# Recognizing a polar face of a bacterial cadherin-like domain

A surface made of hydroxyls, amides and exposed backbone is already well served by water, so a binder must replace each hydrogen bond it displaces while finding little grease to bury. That was the problem posed by this site on a cadherin-like domain-containing protein from Gammaproteobacteria, an acidic target approached with an antibody Fv. All structures and outcomes here were computed, and none was tested by experiment.

Target sequence: KDDSFTDGSETETVDEDGSLTDNVLTGTSSVDGPVTVKGFSVDINGDGTAESFTPGQTATIQGVGTLSIASNGDYTFTPVADYNGDVPVVSYTVTDGDTDVDSTLTIDINA

Starting Fv: VH: EVQLQQSGAELVKPGASVKLSCTASGFTLTNDDLHWVKQRPEQGLEWIGRILPDNGDTKYDPKFQGKATITADTSSNTAYLQLSSLTSEDTAVYYCARDDGWEYWGQGTTLTVSS VL: DIVLTQSQKFMSTSVGDRVSVTCKASQNVDDFFAWYQQKPGQSPKALIYSATQRASGVPDRFTGSGSGTDFTLTISNVQSEDLAEYFCQQLDSSPLTFGGGTKLEIK

Predicted starting complex, target first:
């Protein structure tokens, strides 16, 4: 068994008509080196299949909002105006260069 | 417009060191990795390493450990590649590239190491 | 290190044709995989990220396929401006590595 690390899945809230900026790697570390986000995925068109994105790219989630997750874990989510429905769960992969860990980001919108 | 502008061509002697720069405009070097890549005609594209500018964390290809040092200065929005103990093997074009789908590459800096 | 092998170093084709550039990884890289175009005297240009997704502004005649170890870039309806060298890249594991390139000639 190799040494592994963990990343906690995140749940965050954003006010409708606002933007959420936070970091998915808060409190995450590895003994094998610095950790970064390697990629993320989210269902952007409602078909049940998540599309994959590289760090720093902006995902436009149809009818919901935009999301970007950077290599350092910083993310920005901006809901479309007056949207207060569900946000598809975001999956992201964290690496220390040797080992990958998949985690999730759940965003709730306050009305 | 989003752009990575690299420093100009360098002609240096063996044994010297050189510091190449890569300045971002239209975005801030903070939260995305910035990569350096070496290109030689016979060797193709070789990844040197990357830096995360907001905290300075780096990762290198072991082949470049001791040869290359990557730094960043967020106040000037510039990343640097320092190459030490230069030999003819270091003659190449060097690119910086942003980890945003790798859609943004600098224009390249030609380094020539010649006695 | 993960070795990426582009078995065809040169390919020749004609305008309107369909060509496929292949790349094989020495181990599984999932979809952490990209394709680049490099025209003479220019920087590489991203074509495909995440194995199958076209980068911004890339015409839909460029299609990426595959996952794991076997990847293909397909160019349908080849145009004269597609004269370039094409490189694959894996982004799964450090060190990041590139394929040796495939030069496409247009008759």
């Amino acid at each position: 068994k190799d040494d592994s690390f963990t990343d906690g899945s995140e749940t965050e809230t954003v006010d409708e008509d606002g933007s959420l900026t936070d970091n998915v790697l808060t409190g995450t570390s590895s003994v094998d080196g610095p950790v970064t986000v390697k990629g993320f995925s989210v269902d952007i068109n409602g078909d049940g299949t998540a599309e994959s994105f590289t760090p720093g790219q902006t995902a436009t989630i149809q009818g919901v909002g935009t999301l970007s997750i950077a290599s350092n874990g910083d993310y920005t989510f901006t809901p479309v105006a007056d949207y207060n429905g569900d946000v598809p769960v975001v999956s992201y992969t964290v690496t220390d260069g040797d080992t990958d860990v998949d985690s999730t980001l759940t965003i709730d919108i306050n009305a | 417009e989003v752009q990575l502008q690299q420093s100009g061509a360098e002609l240096v002697k063996p044994g010297a060191s050189v510091k190449l720069s890569c300045t971002a405009s239209g975005f801030t070097l903070t939260n995305d990795d910035l990569h350096w890549v070496k290109q030689r005609p016979e060797q193709g594209l070789e990844w040197i390493g990357r830096i995360l500018p907001d905290n300075g964390d780096t990762k290198y290809d072991p082949k470049f450990q001791g040869k290359a040092t990557i730094t960043a200065d967020t106040s000037s929005n510039t990343a640097y590649l320092q190459l030490s103990s230069l030999t003819s093997e270091d003659t190449a074009v060097y690119y910086c590239a942003r980890d945003d789908g790798w859609e943004y590459w600098g224009q390249g800096t030609t380094l020539t190491v010649s006695s | 290190d993960i070795v990426l092998t582009q078995s065809q170093k040169f390919m020749s084709t004609s305008v309107g044709d369909r060509v496929s550039v292949t790349c094989k990884a020495s181990q599984n890289v999932d979809d952490f995989f990209a394709w680049y175009q490099q025209k003479p005297g220019q920087s590489p240009k991203a074509l495909i990220y995440s194995a199958t997704q076209r980068a911004s502004g890339v015409p839909d005649r460029f299609t990426g396929s595959g996952s794991g170890t076997d990847f293909t870039l397909t160019i349908s309806n080849v145009q004269s401006e597609d004269l370039a060298e094409y490189f694959c890249q894996q982004l799964d594991s450090s060190p990041l590595t590139f394929g040796g390139g495939t030069k496409l000639e247009i008759k």

Numbering is sequential along each chain. H: and L: mark the antibody's heavy and light chains, and target residues carry no prefix. Each round was built on and compared with the baseline, the best design up to then.

## The Ser71–Asn72 loop and its surroundings

Round 1 put aspartate in place of H:Asn31, which lay against Ala70 and Asn72 and hydrogen-bonded backbone to backbone with Ser71 and Asn72. It also put glutamate in place of L:Tyr49, a framework residue resting on Thr54 and Gln57. The design ranked far worse, and no reliable complex emerged. Added negative charge may have suited the acidic target poorly, though neither change was tested alone.

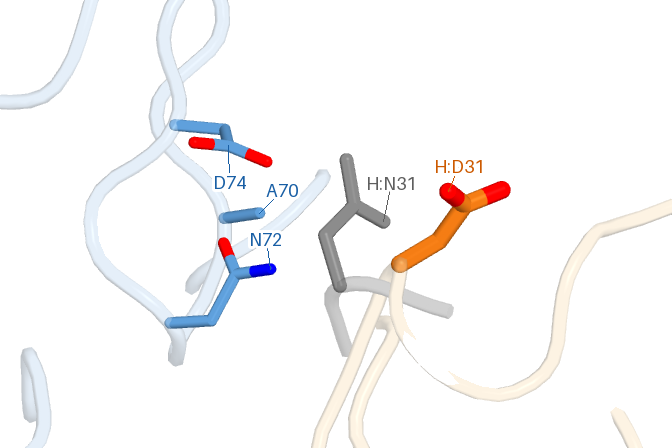
Aspartate in place of H:Asn31 near Ala70, Asn72 and Asp74, with the old side chain gray, the new one orange and target residues blue. Dashes in these pictures mark polar contacts in a single prediction; the text goes by what most predictions agree on, which may be fewer bonds.

Round 2 tried leucine in place of H:Asp33, whose backbone hydrogen-bonded to Ser71. The modelled interface improved, and this became the baseline. Leucine packed against Ser71, although the backbone bond was no longer seen and H:Asp54 lost its packing on Asn72. A nonpolar side chain probably cost less to bury here than a carboxylate.

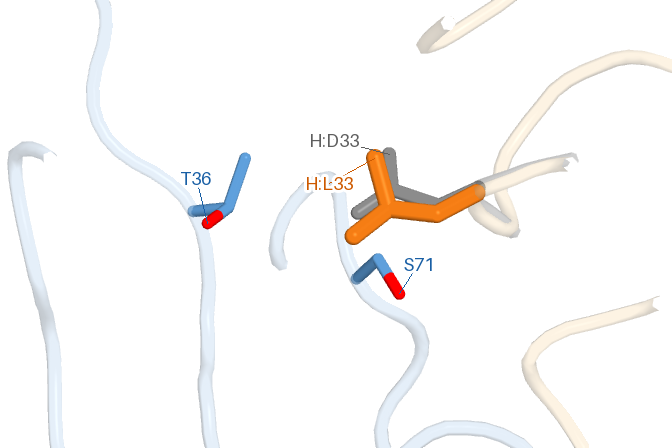
Leucine in place of H:Asp33, with Thr36 and Ser71.

In round 3, phenylalanine stood in place of H:Asp54, a hydrogen-bond partner of Asn72, and leucine in place of L:Phe32, which leaned on Lys38. Computed binding fell sharply, leaving no trustworthy pose. Losing either the polar bond or the ring beside the lysine could have been responsible.

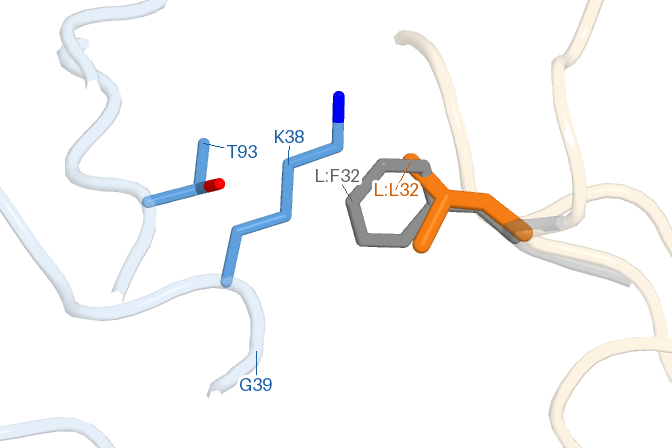
Leucine in place of L:Phe32, overlaid on the baseline pose near Lys38, Gly39 and Thr93.

Round 4 placed glutamine at H:Asp32, which bonded to the Ser71 backbone, and tyrosine at L:Phe32, the neighbor of Lys38. The pair was predicted to bind far more weakly, and its placement was uncertain. Both side chains had grown slightly, but no contacts were available to show which mattered.

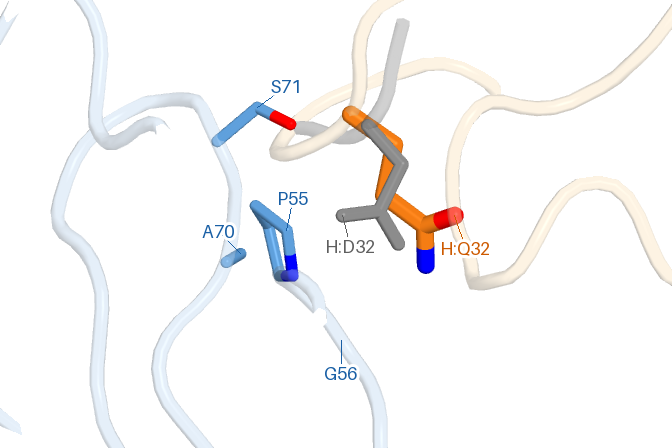
Glutamine in place of H:Asp32, with Pro55, Gly56, Ala70 and Ser71.

Round 5 introduced phenylalanine in place of H:Leu52, which packed on Asn72, and leucine in place of H:Pro53, which had no persistent target contact. It ranked worse. The ring reached both Ser71 and Asn72, while the new leucine stayed out of contact. H:Asn31 lost Ala70 and its backbone pairing, gaining a different bond to Asn72 instead, which suggested that the changes had nudged CDR-H1 out of register.

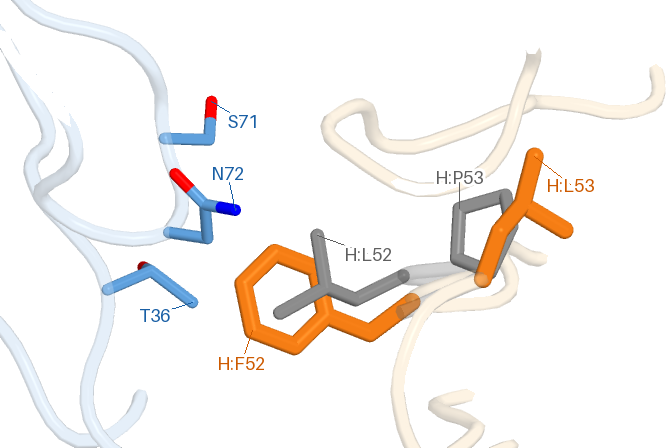
Phenylalanine in place of H:Leu52 and leucine in place of H:Pro53, with Thr36, Ser71 and Asn72.

Round 6 set proline in place of H:Leu52, beside Asn72, and serine in place of H:Asp100, which touched Gly56 and bonded to the Gln57 backbone. The modelled interface deteriorated badly. Serine bonded to the Gly56 backbone, but proline made no lasting contact. H:Asn31 again lost Ala70 and its backbone pairing, a loss that a new bond from H:Thr30 to Asn72 apparently could not repay.

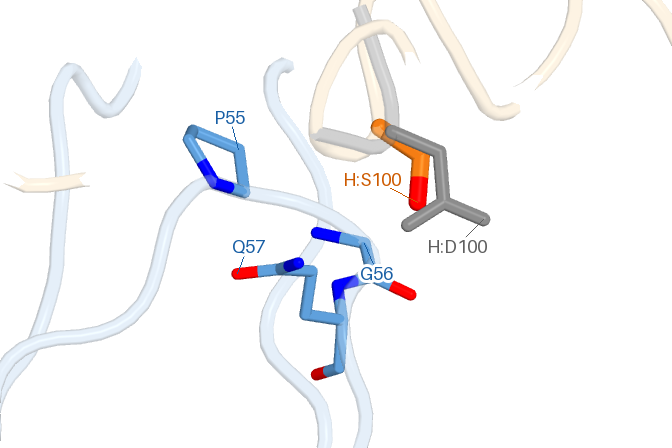
Serine in place of H:Asp100, with Pro55, Gly56 and Gln57.

## The strands bearing Lys38 and Ser52

Round 7 used tryptophan in place of both L:Phe32, on Lys38, and L:Tyr49, on Thr54 and Gln57. Computed binding was essentially unchanged, and the baseline stayed. The old contacts persisted, with L:Trp32 adding Gly39 and Thr93 and L:Trp49 adding Ser52 and Phe53, while L:Ser50 lost its packing on Ser52. There seemed to be room for larger rings, but no net reward.

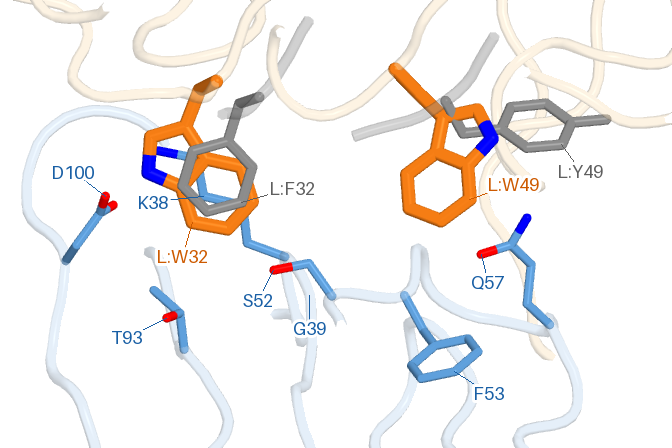
Tryptophan in place of L:Phe32 and L:Tyr49, with Lys38, Gly39, Ser52, Phe53, Gln57 and Thr93.

Round 8 combined isoleucine in place of H:Leu52, against Asn72, with serine in place of L:Phe32, against Lys38. This was expected to reduce affinity greatly, and no dependable pose was found. Earlier branching at one position and loss of the ring at the other were both plausible causes.

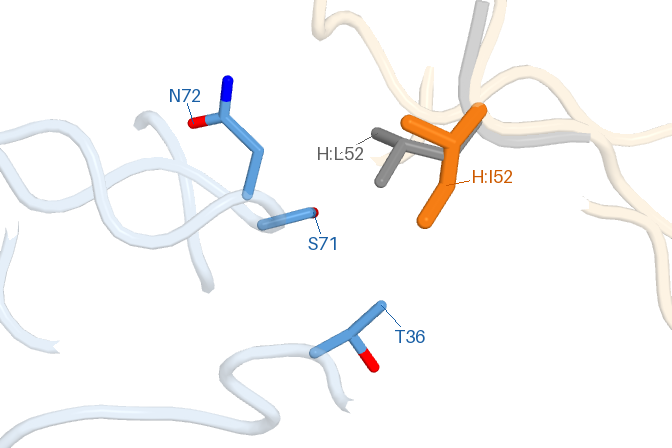
Isoleucine in place of H:Leu52, overlaid on the baseline pose near Thr36, Ser71 and Asn72.

Round 9 brought methionine in place of H:Lys59, which only grazed Asp96 and Gly97, and aspartate in place of L:Ser50, which packed on Ser52. Computed binding went down. Methionine settled on Gly97, but aspartate merely brushed Ser52, Phe53 and Thr54. Hydrogen bonds vanished between L:Asp31 and Ser52, L:Gln53 and Glu51, and H:Asp100 and Gln57. Both changes made the antibody more negative, possibly unsettling this polar network.

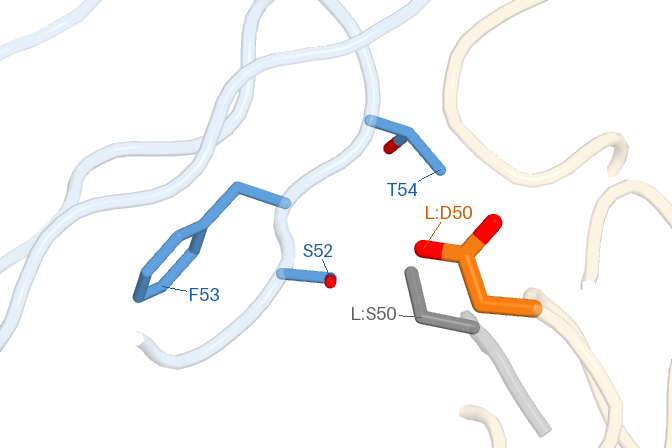
Aspartate in place of L:Ser50, with Ser52, Phe53 and Thr54.

## Both flanks of the Thr54–Gln57 loop

Round 10 put valine in place of H:Asn31, the contact for Ala70, Ser71 and Asn72, and asparagine in place of H:Asp32, bonded to the Ser71 backbone. The design was predicted to bind more tightly, and both changes entered the baseline. Valine preserved the packing and backbone pairing, so the original amide appeared dispensable. Asparagine only skimmed Pro55, Gly56, Ala70 and Ser71. The contacts did not explain the gain, though shedding a negative charge may have helped.

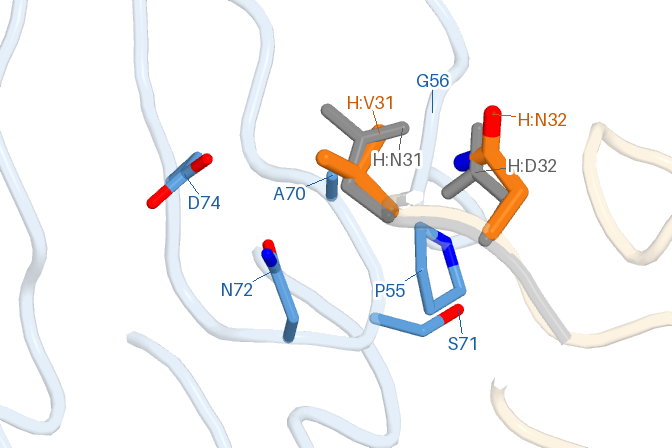
Valine in place of H:Asn31 and asparagine in place of H:Asp32, with Pro55, Gly56, Ala70, Ser71 and Asn72.

Round 11 tested glutamine in place of L:Ser50, which now packed on Ser52 and bonded to its backbone, with tyrosine in place of L:Asp92, the salt-bridge partner of Lys38. It ranked much worse. Glutamine touched Ser52 and Thr54 but bonded to the Phe53 backbone instead. Tyrosine kept only the backbone bond to Lys38. The missing salt bridge was a likely cost, although the shifted bond may have contributed.

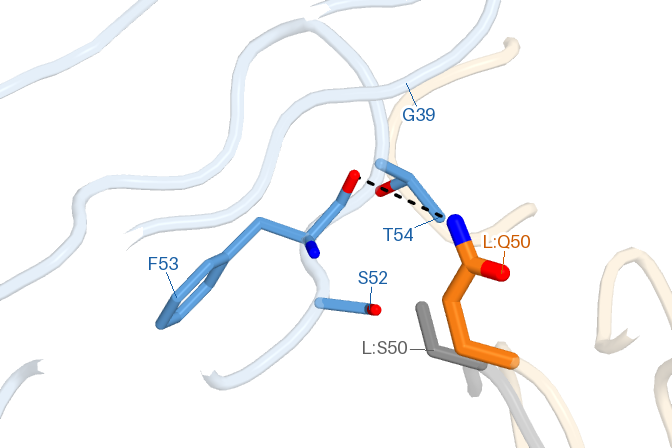
Glutamine in place of L:Ser50, with Gly39, Ser52, Phe53 and Thr54.

In round 12, leucine went in place of H:Asp100, which lay on Gly56 and Gln57 and bonded to the latter's backbone, and proline in place of L:Ser50, bonded to Ser52. Predicted affinity dropped steeply. Both new residues kept the packing but lost the hydrogen bonds. L:Asp31 also released Ser52, and L:Tyr49 left Gln57. Polar groups on the target were probably covered without being given partners.

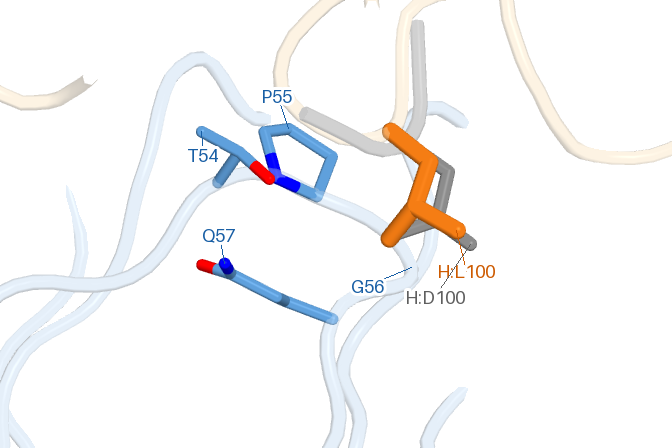
Leucine in place of H:Asp100, with Thr54, Pro55, Gly56 and Gln57.

Round 13 paired threonine in place of H:Asp99, hydrogen-bonded to Ser71, with serine in place of L:Tyr49, which had rested on Thr54 and Gln57. The pair was expected to enhance affinity and was carried forward. Threonine packed on Pro55, and serine bonded to Gln57 as H:Asp100 lost its bond there. H:Asn32 now packed on Ala70 and bonded to both the backbone and side chain of Ser71. It seemed to have inherited the aspartate's role, but credit could not be divided between the changes.

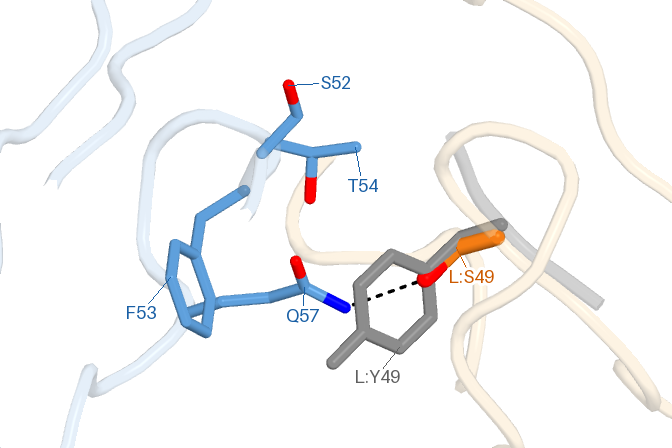
Serine in place of L:Tyr49, with Ser52, Phe53, Thr54 and Gln57.

## The heavy-chain loops facing Pro55 and Asn72

Round 14 placed lysine at H:Asn32, with its contacts to Ala70 and Ser71, and tyrosine at L:Leu91, which scarcely reached Lys38. The design ranked far worse and could not be positioned with confidence. Lysine, like glutamine earlier, may have been too long for this spot, although the tyrosine could equally have interfered.

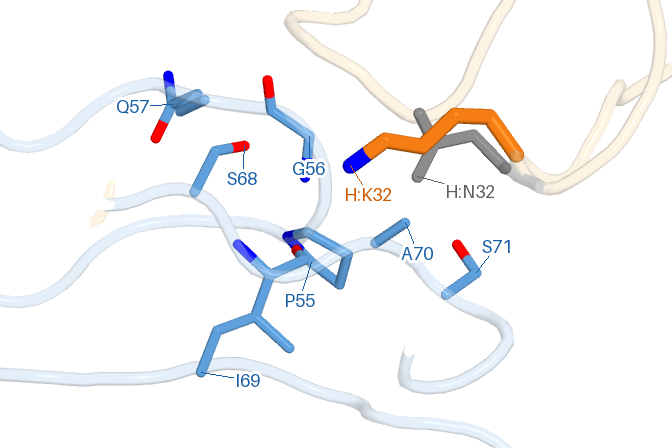
Lysine in place of H:Asn32, overlaid on the baseline pose near Pro55, Gly56, Ala70 and Ser71.

Round 15 tried glutamate in place of H:Thr99, which packed on Pro55. Computed binding held about level, so threonine remained. Glutamate also packed on Pro55, while H:Asn32 lost its bond to the Ser71 side chain. Negative charge was evidently tolerable here, arguing against charge removal alone as the explanation for round 13.

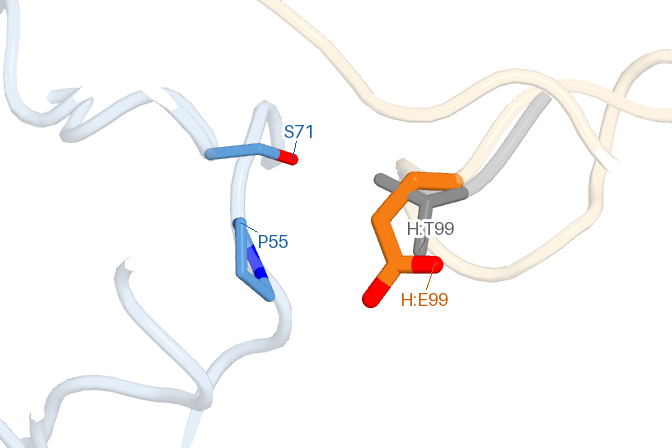
Glutamate in place of H:Thr99, with Pro55 and Ser71.

Round 16 introduced aspartate in place of H:Gly101, whose backbone bonded to Thr54, and valine in place of L:Ser50, bonded to the Ser52 backbone. The modelled interface deteriorated. Aspartate made only glancing contact with Thr54, Pro55 and Gln57, and valine packed on Ser52. Both original bonds disappeared, as did the one from L:Ser49 to Gln57, suggesting that small residues had allowed the close approach these bonds required.

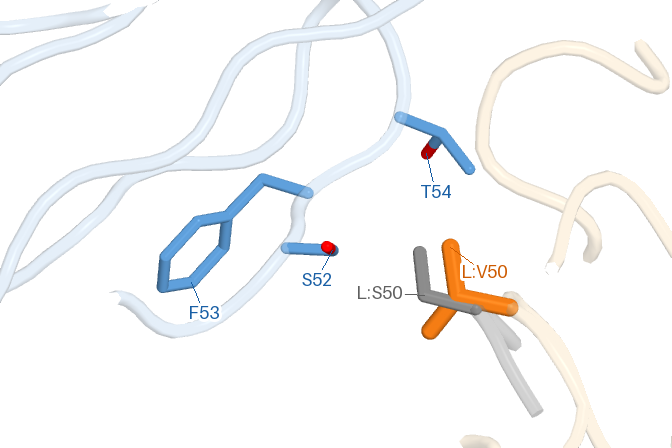
Valine in place of L:Ser50, with Ser52, Phe53 and Thr54.

Round 17 put valine in place of H:Leu52, the packing partner of Asn72. This single change was predicted to weaken binding severely. Valine hardly reached Thr36 or Asn72. Together with the phenylalanine, proline and isoleucine variants, it suggested that leucine's particular reach and shape suited this position.

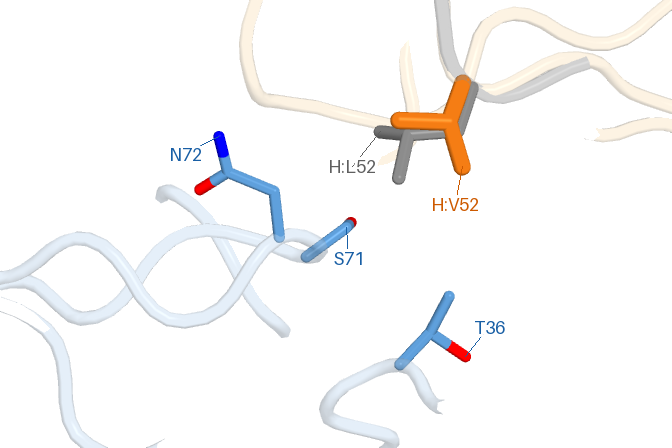
Valine in place of H:Leu52, with Thr36, Ser71 and Asn72.

## What the site asks of a binder

The best design was that of round 13, carrying H:Val31, H:Asn32, H:Leu33, H:Thr99 and L:Ser49. It ranked far better than the start, with a confidently predicted interface.

Final Fv: VH: EVQLQQSGAELVKPGASVKLSCTASGFTLTVNLLHWVKQRPEQGLEWIGRILPDNGDTKYDPKFQGKATITADTSSNTAYLQLSSLTSEDTAVYYCARTDGWEYWGQGTTLTVSS VL: DIVLTQSQKFMSTSVGDRVSVTCKASQNVDDFFAWYQQKPGQSPKALISSATQRASGVPDRFTGSGSGTDFTLTISNVQSEDLAEYFCQQLDSSPLTFGGGTKLEIK

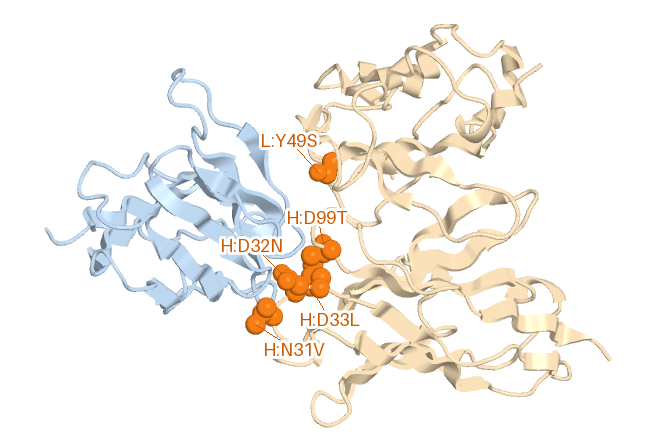
The final complex, with the target pale blue, the binder pale orange and side chains that differ from the start as orange spheres.

Around Ala70, Ser71 and Asn72, the predictions favored backbone pairing from H:Val31, a short amide at H:32 and leucines at H:33 and H:52, with H:Asp54 bonding to Asn72. The leucines had the clearest support, since both positions were changed in isolation.

Along Ser52 to Gln57, the preferred design offered compact residues: serines at L:49 and L:50, glycine at H:101 and aspartate at H:100, while H:99 accepted threonine or glutamate against Pro55. Lys38 was best met by an aromatic ring at L:32 and a carboxylate at L:92. These preferences came mostly from paired changes and were less certain.

The predictions argued against shortening H:Leu52, disturbing the CDR-H1 backbone pairing, lengthening H:32, adding carboxylates at H:31, H:101, L:49 or L:50, and trading the hydrogen bonds along Ser52 to Gln57 for nonpolar contact.